# Substitutions in a minibinder directed at a cysteine proteinase inhibitor

The target is a eukaryotic cysteine proteinase inhibitor with the sequence: MAAGGVRQSEGFQNSLEIEDLARFAVDDYNKKQNGLLELKKVTNVKEQVVAGTMYYITLEAAEGGQKKVYEAKVWVKPWMNFKEVQEFKLLGDA

The starting design is a 63-residue minibinder: SMTPEEIEAEIKTFSYIAGEDIQSMEIFEAKLLPLGKPEHREEYDLFAAYVAGQKARLAELRQ

The two are predicted to dock like this:
């Protein structure tokens, strides 16, 4: 259960850490859905402090040359080197 | 070796992350440990060690 609200991730959006999580989420989607998404860009990141951190990553990815916008919900517990994609959903056209 | 600007940026980022991790540990302690599950106690001990490491790293950067 979340203890804090979801808030904008100030100053962390373009970090190598966030890009690694976005890539992890796209790879997870491709494995589960037999997809061929290619991550193009992270456009926004929100976060929620829980037991660990829940990241809500807005990203652009392309499949078959068509670029679309997705949101990936990724739970991270760094003390265990744990990360898990909780949800990956299409938001619309880029 | 890092420039002074790179060191300051790293301190800022690390302080932000450490602050979130401390808050998350407080949530774990308040909401999960009272459930009495031994796996939660083991996880909390790992979390506490991780946060202690972050605090030590931050102190190093500020010297």
């Amino acid at each position: 259960m979340a203890a804090g609200g979801v808030r904008q991730s100030e100053g962390f959006q373009n970090s190598l850490e966030i890009e690694d999580l976005a890539r992890f989420a796209v790879d997870d989607y491709n494995k589960k859905q037999n997809g061929l998404l290619e991550l193009k860009k992270v456009t926004n990141v929100k976060e929620q402090v829980v037991a660990g951190t829940m990241y809500y990553i807005t990203l652009e990815a392309a499949e078959g040359g068509q670029k679309k916008v997705y949101e990936a919900k990724v739970w991270v517990k760094p003390w265990m080197n744990f990360k898990e994609v909780q949800e990956f959903k299409l938001l619309g056209d880029a | 070796s890092m420039t002074p600007e790179e060191i300051e940026a790293e301190i800022k980022t690390f302080s932000y992350i450490a602050g979130e991790d401390i808050q998350s540990m407080e949530i774990f302690e308040a909401k999960l440990l009272p459930l009495g599950k031994p796996e939660h106690r083991e996880e909390y001990d790992l979390f506490a060690a991780y946060v202690a490491g972050q605090k030590a790293r931050l102190a190093e950067l500020r010297q």

All structures and effects described here are model-based predictions, and none has been tested by experiment.

(1) Under E20K, the interface with the target is predicted to become stronger. In the binder's first helix, E20 rests against target V49 but places its negative charge near that of target E47. Lysine instead packs against E47, forms a salt bridge with it and hydrogen-bonds to target Y55, while binder Y16 gains contact with target F12. Turning a repulsion into an attraction probably accounts for the gain, and this variant becomes the current lead.

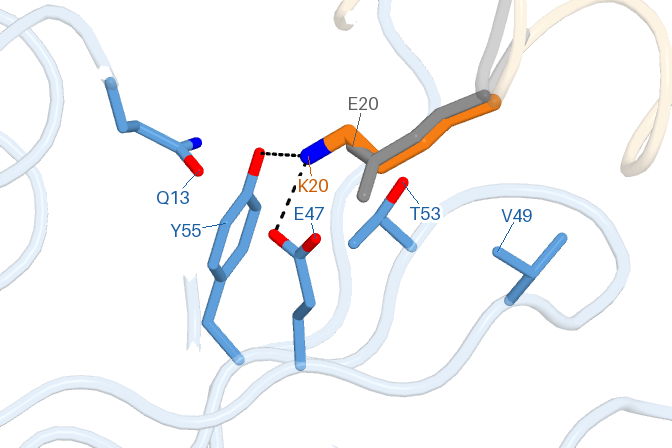
E20K beside target E47, V49 and Y55, with the old side chain in gray, the new one in orange and target residues in blue. Here and below, any dashes link polar atoms that lie close in one sampled model; a bond that most other predictions lack is treated as absent in the text.

(2) The binder is next modified through T13S, and its predicted affinity holds steady. T13, in the first helix, only grazes target F12, and serine keeps no consistent contact, although binder Y16 gains a hydrogen bond to the backbone of target E10. The threonine methyl group appears to contribute little. The current lead is retained.

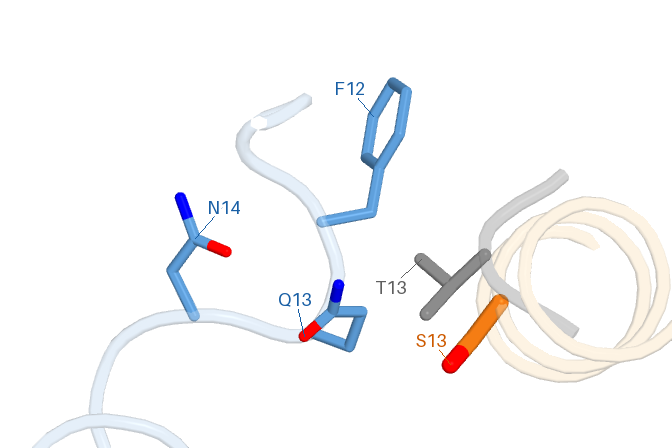
T13S with target F12, Q13 and N14.

(3) Together, F28W and F47M are expected to spare affinity for the target. F28 of the first helix touches target A51 and W79, whereas tryptophan touches only A51. In the second helix, methionine lies against target W79 as F47 does. Binder E43 gains packing with target K77, and binder S24 loses its packing with target G52. The substitutions may each be neutral or may offset one another, and neither is kept.

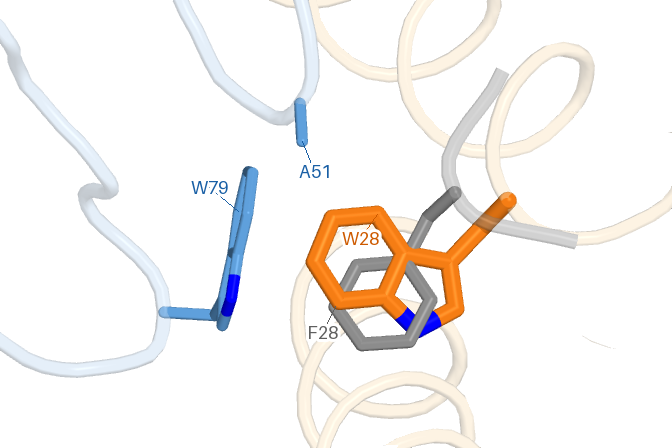
F28W with target A51 and W79.

(4) Variant Y16H is predicted to be affinity-lowering. At this first-helix position, histidine reproduces both the packing of tyrosine against target F12 and its hydrogen bond to target E47, and binder I17 gains contact with target E17. The contacts therefore do not explain the decline, though the smaller ring may make the same interactions less effectively. Y16 stays.

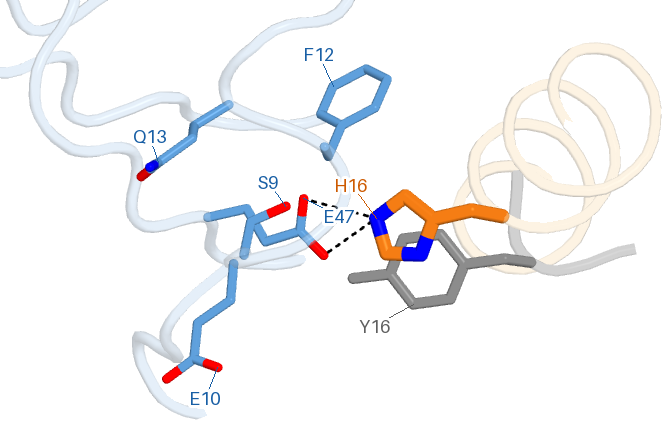
Y16H near target E10, F12 and E47.

(5) Judged against the current lead, K31R confers essentially no change in modelled binding. K31, in the first helix, brushes target M1, and arginine hydrogen-bonds to that residue's backbone. Binder Y16 also gains a bond to the backbone of target E10. A bond to a chain terminus, which is often mobile and solvated, may be worth little. The substitution is not carried forward.

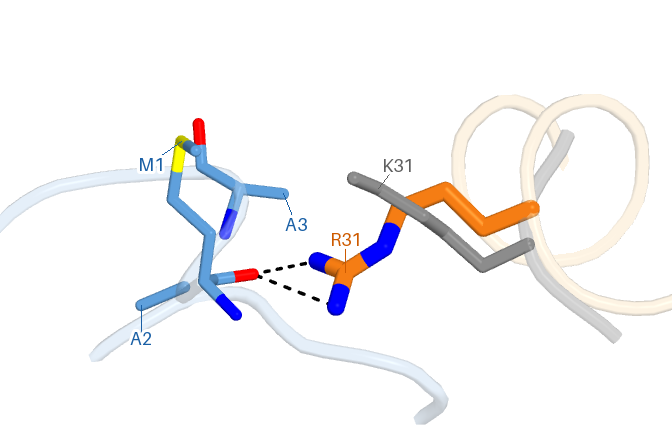
K31R beside target M1, A2 and A3.

(6) The predicted effect of F47Y is that binding gets weaker. Both rings lie against target W79, so the contacts offer no explanation. One possibility is that the added hydroxyl sheds water in this nonpolar setting without finding a hydrogen-bond partner. The current lead keeps F47.

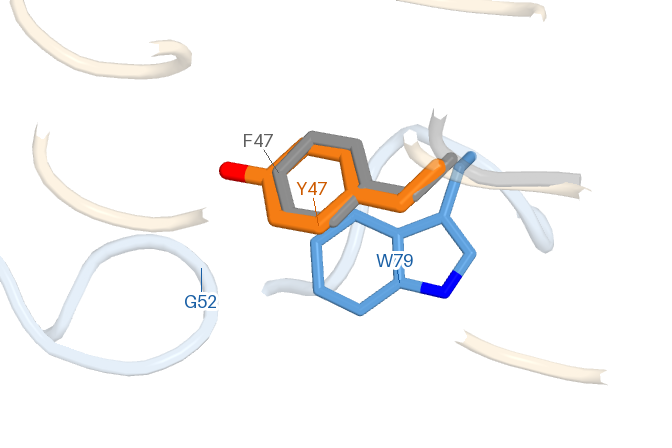
F47Y with target G52 and W79.

(7) Under K12M and K20Y, the interface is predicted to become much weaker. In the current lead, K12 of the first helix has no persistent target contact, whereas K20 engages target E47 and Y55. The variant cannot be placed reliably on the target, so its contacts are unknown. Tyrosine cannot form the salt bridge, which is a plausible cause, but a contribution from K12M cannot be excluded. Both are set aside.

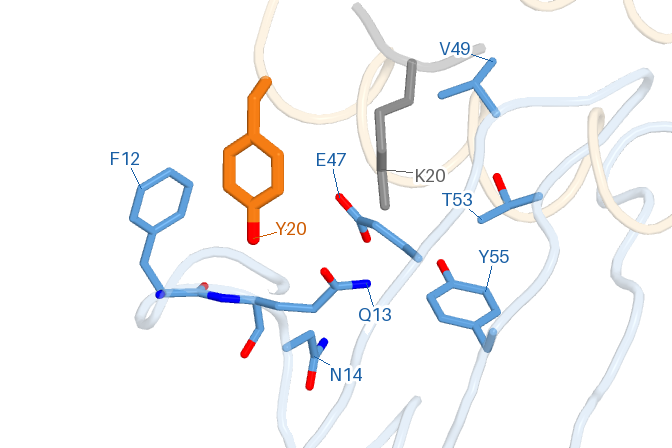
K20Y near target E47, V49 and Y55, with the variant superimposed on the earlier design's pose.

(8) When the binder is modified through Y16N, its computed affinity falls sharply. Tyrosine bridges target F12 and E47, but with asparagine no dependable binding arrangement emerges. The short amide can still form hydrogen bonds, yet it probably lacks the reach and flat surface to serve both partners, consistent with the milder loss for histidine. The current lead is unchanged.

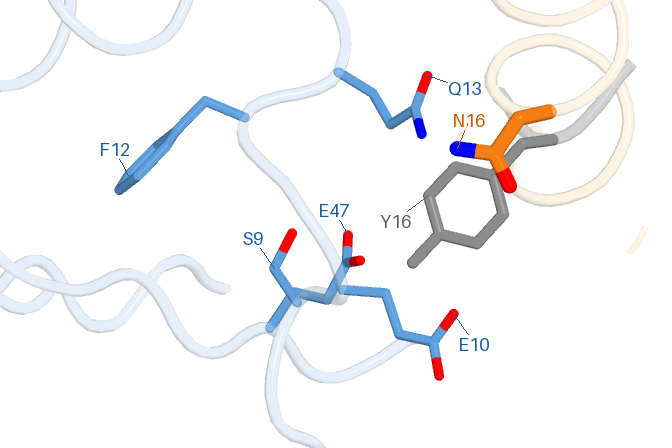
Y16N with target E10, F12 and E47.

(9) The combination of Y16D and Q23N severely compromises predicted affinity. In the current lead, Y16 contacts target F12 and E47, and Q23, further along the same helix, rests on target V49. The variant has no well-defined placement. Aspartate removes the ring and would bring negative charge toward E47, while asparagine shortens the reach toward V49. Either could contribute, and neither is adopted.

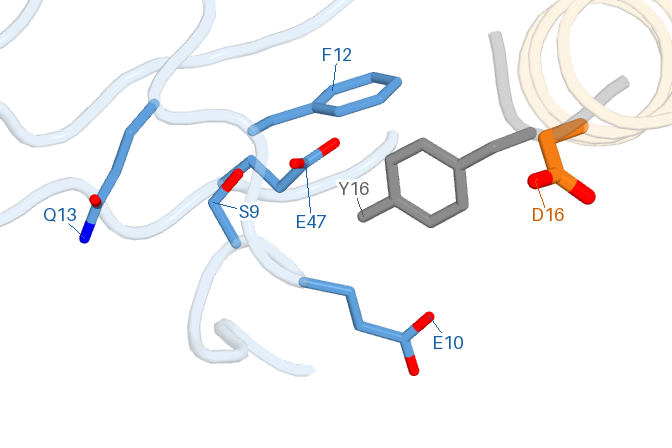
Y16D near target E10, F12 and E47.

(10) Variant Y16F/Y50W is modelled as strongly affinity-lowering. Phenylalanine lacks the hydroxyl that lets Y16 bond to target E47, and tryptophan adds bulk where Y50, in the second helix, meets target P78 and W79. With no trustworthy complex and two simultaneous substitutions, a lost bond cannot be distinguished from a poor steric fit. Both tyrosines remain.

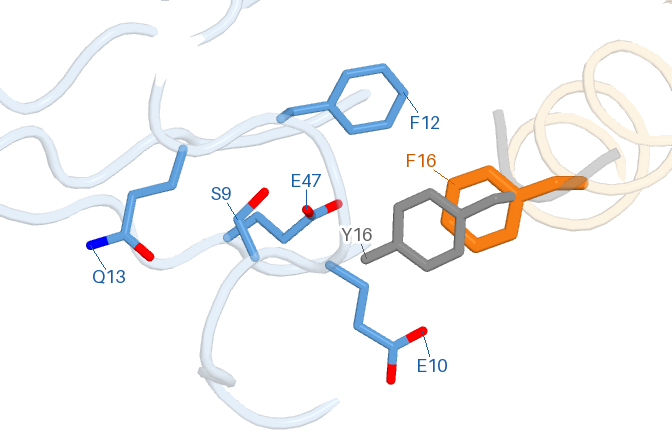
Y16F beside target E10, F12 and E47.

(11) Relative to the current lead, K20A confers greatly diminished predicted binding. A methyl group cannot replace lysine's salt bridge to target E47 or its hydrogen bond to target Y55, and the variant finds no reliable orientation. Since the starting design docks even with glutamate here, the packing of a longer side chain may matter alongside charge. K20 is retained.

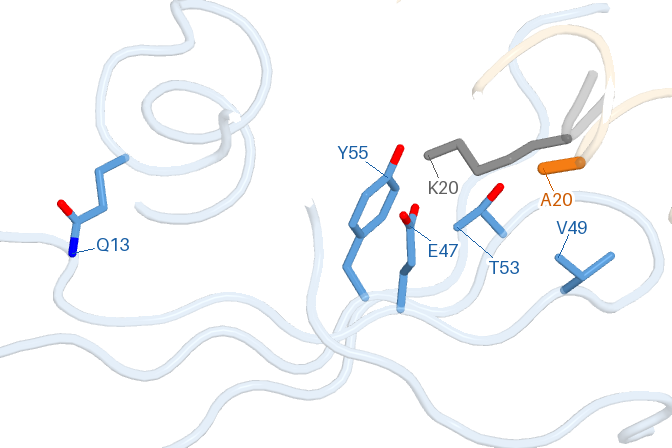
K20A with target E47, V49 and Y55.

(12) The expected effect of K12W is that binding gets much weaker. Binder K12 makes no lasting contact with the target, and the tryptophan variant cannot be positioned with confidence, so contacts do not account for the result. A residue without an evident partner is not necessarily free to vary. The substitution is discarded.

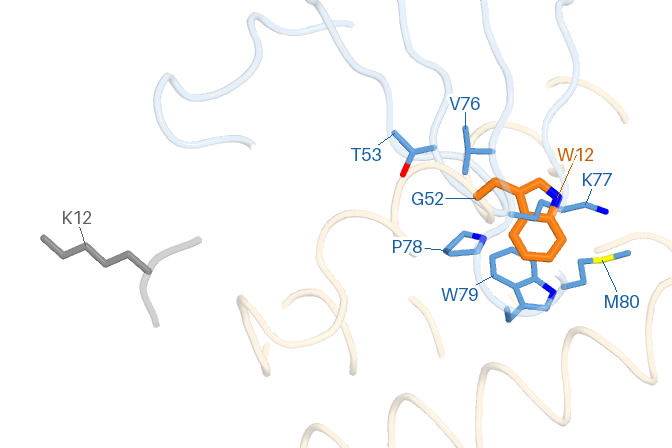
K12W, with the variant superimposed on the earlier design's pose and target K77, P78 and W79 drawn.

(13) Under F47L, the modelled interface becomes much stronger. Leucine sits against target W79 as phenylalanine does, but other contacts shift. Binder S24 trades packing with target G52 for packing with W79, binder E43 packs against target K77, and binder Y16 bonds to the backbone of target E10. The last two also appear in neutral variants and are unlikely to suffice. A compact, branched side chain may seat W79 better than an aromatic ring or the unbranched methionine, although the latter is seen only alongside F28W. This variant becomes the current lead.

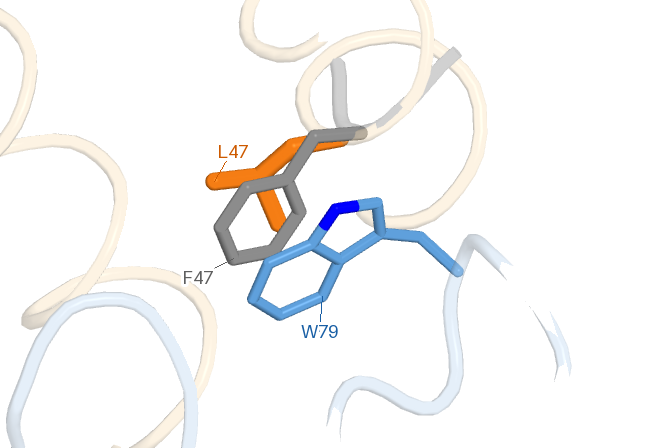
F47L against target W79.

(14) The binder is modified through Y16F and K20E, and its predicted affinity falls steeply. Phenylalanine still touches target F12 and E47 but loses the hydrogen bonds to E47 and the target E10 backbone, as well as the packing with E10. Glutamate keeps contact with target V49, loses the bond to target Y55 and restores the repulsion with E47. The first variant suggests that this charge reversal is costly, while the share due to Y16F is unresolved. Neither is kept.

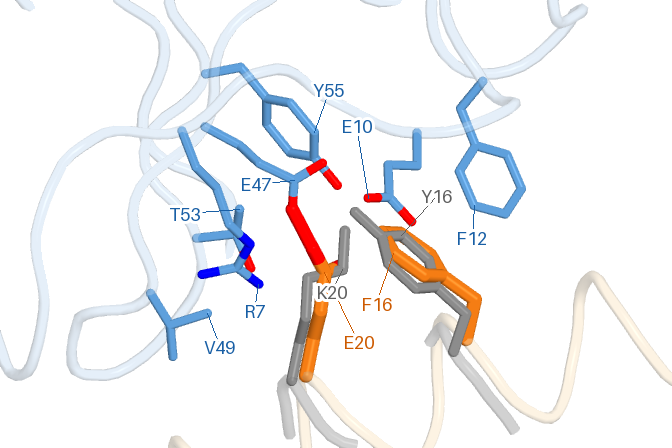
Y16F and K20E with target E10, F12, E47, V49 and Y55.

(15) The T13S substitution, now made in the presence of L47, is predicted to spare affinity. Threonine makes only glancing contact with target F12, whereas serine packs against it and hydrogen-bonds to its backbone. As with K31R, an additional hydrogen bond brings no evident advantage, and the current lead keeps T13.

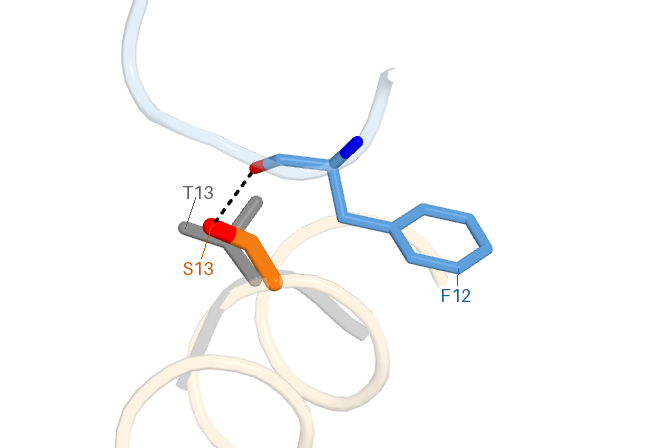
T13S beside target F12.

(16) Variant F14L/I17K is computed to be affinity-enhancing. Both positions lie in the first helix, and neither phenylalanine nor leucine at position 14 maintains a target contact. At position 17, the packing of isoleucine against target F12 gives way to a salt bridge between lysine and E17, in a helix of the target. This charge pair is a plausible source of the gain, but the substitutions are not tested separately. Both are carried forward.

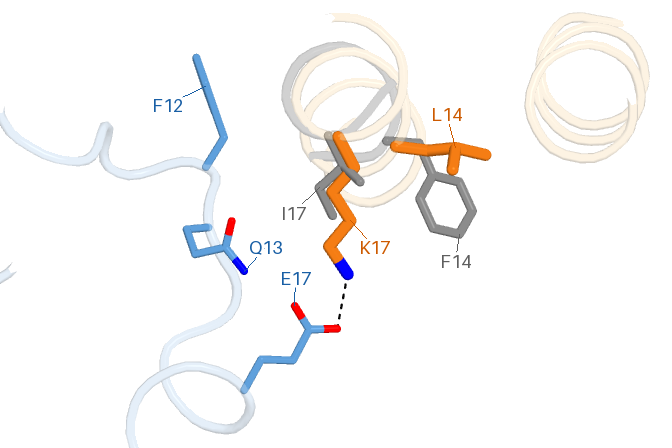
I17K and F14L with target F12, Q13 and E17.

The best design overall combines F14L, I17K, E20K and F47L. Its interface is modelled with confidence, and it is predicted to bind far better than the starting design.

Its sequence is: SMTPEEIEAEIKTLSYKAGKDIQSMEIFEAKLLPLGKPEHREEYDLLAAYVAGQKARLAELRQ

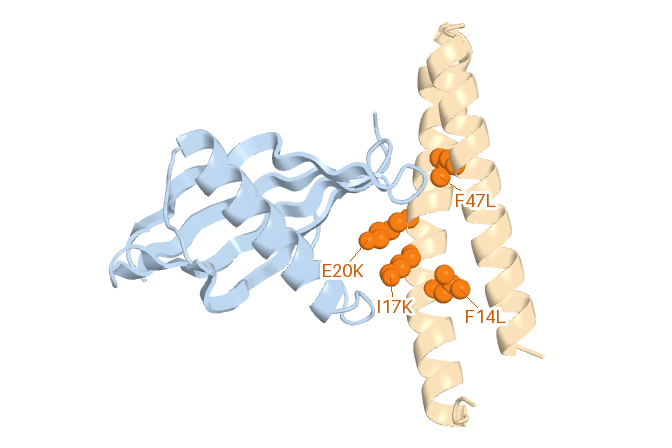
The final complex, with the target in pale blue, the binder in pale orange and side chains that differ from the start as orange spheres.

Against this target, the predictions favor a first helix anchored by K20 and Y16. Position 20 calls for a long, positively charged side chain that pairs with target E47 and reaches target Q13 and Y55. Position 16 is best served by tyrosine, which combines ring packing with hydrogen bonds to E47 and the target E10 backbone. Lysine at position 17, facing target E17, is favored at least in combination with L14. Binder Q23, S24, I27 and F28 cover the target segment from V49 to G52.

On the second helix, the predictions favor leucine at position 47 against target W79, flanked by binder E43, which pairs with target K77, and binder Y50, which rests on target P78 and W79. The conservative substitutions tried at binder positions 13 and 31 offer little. The choices predicted to be worth avoiding are glutamate or alanine at position 20, smaller polar residues at 16, phenylalanine or tyrosine at 47, and tryptophan at 12.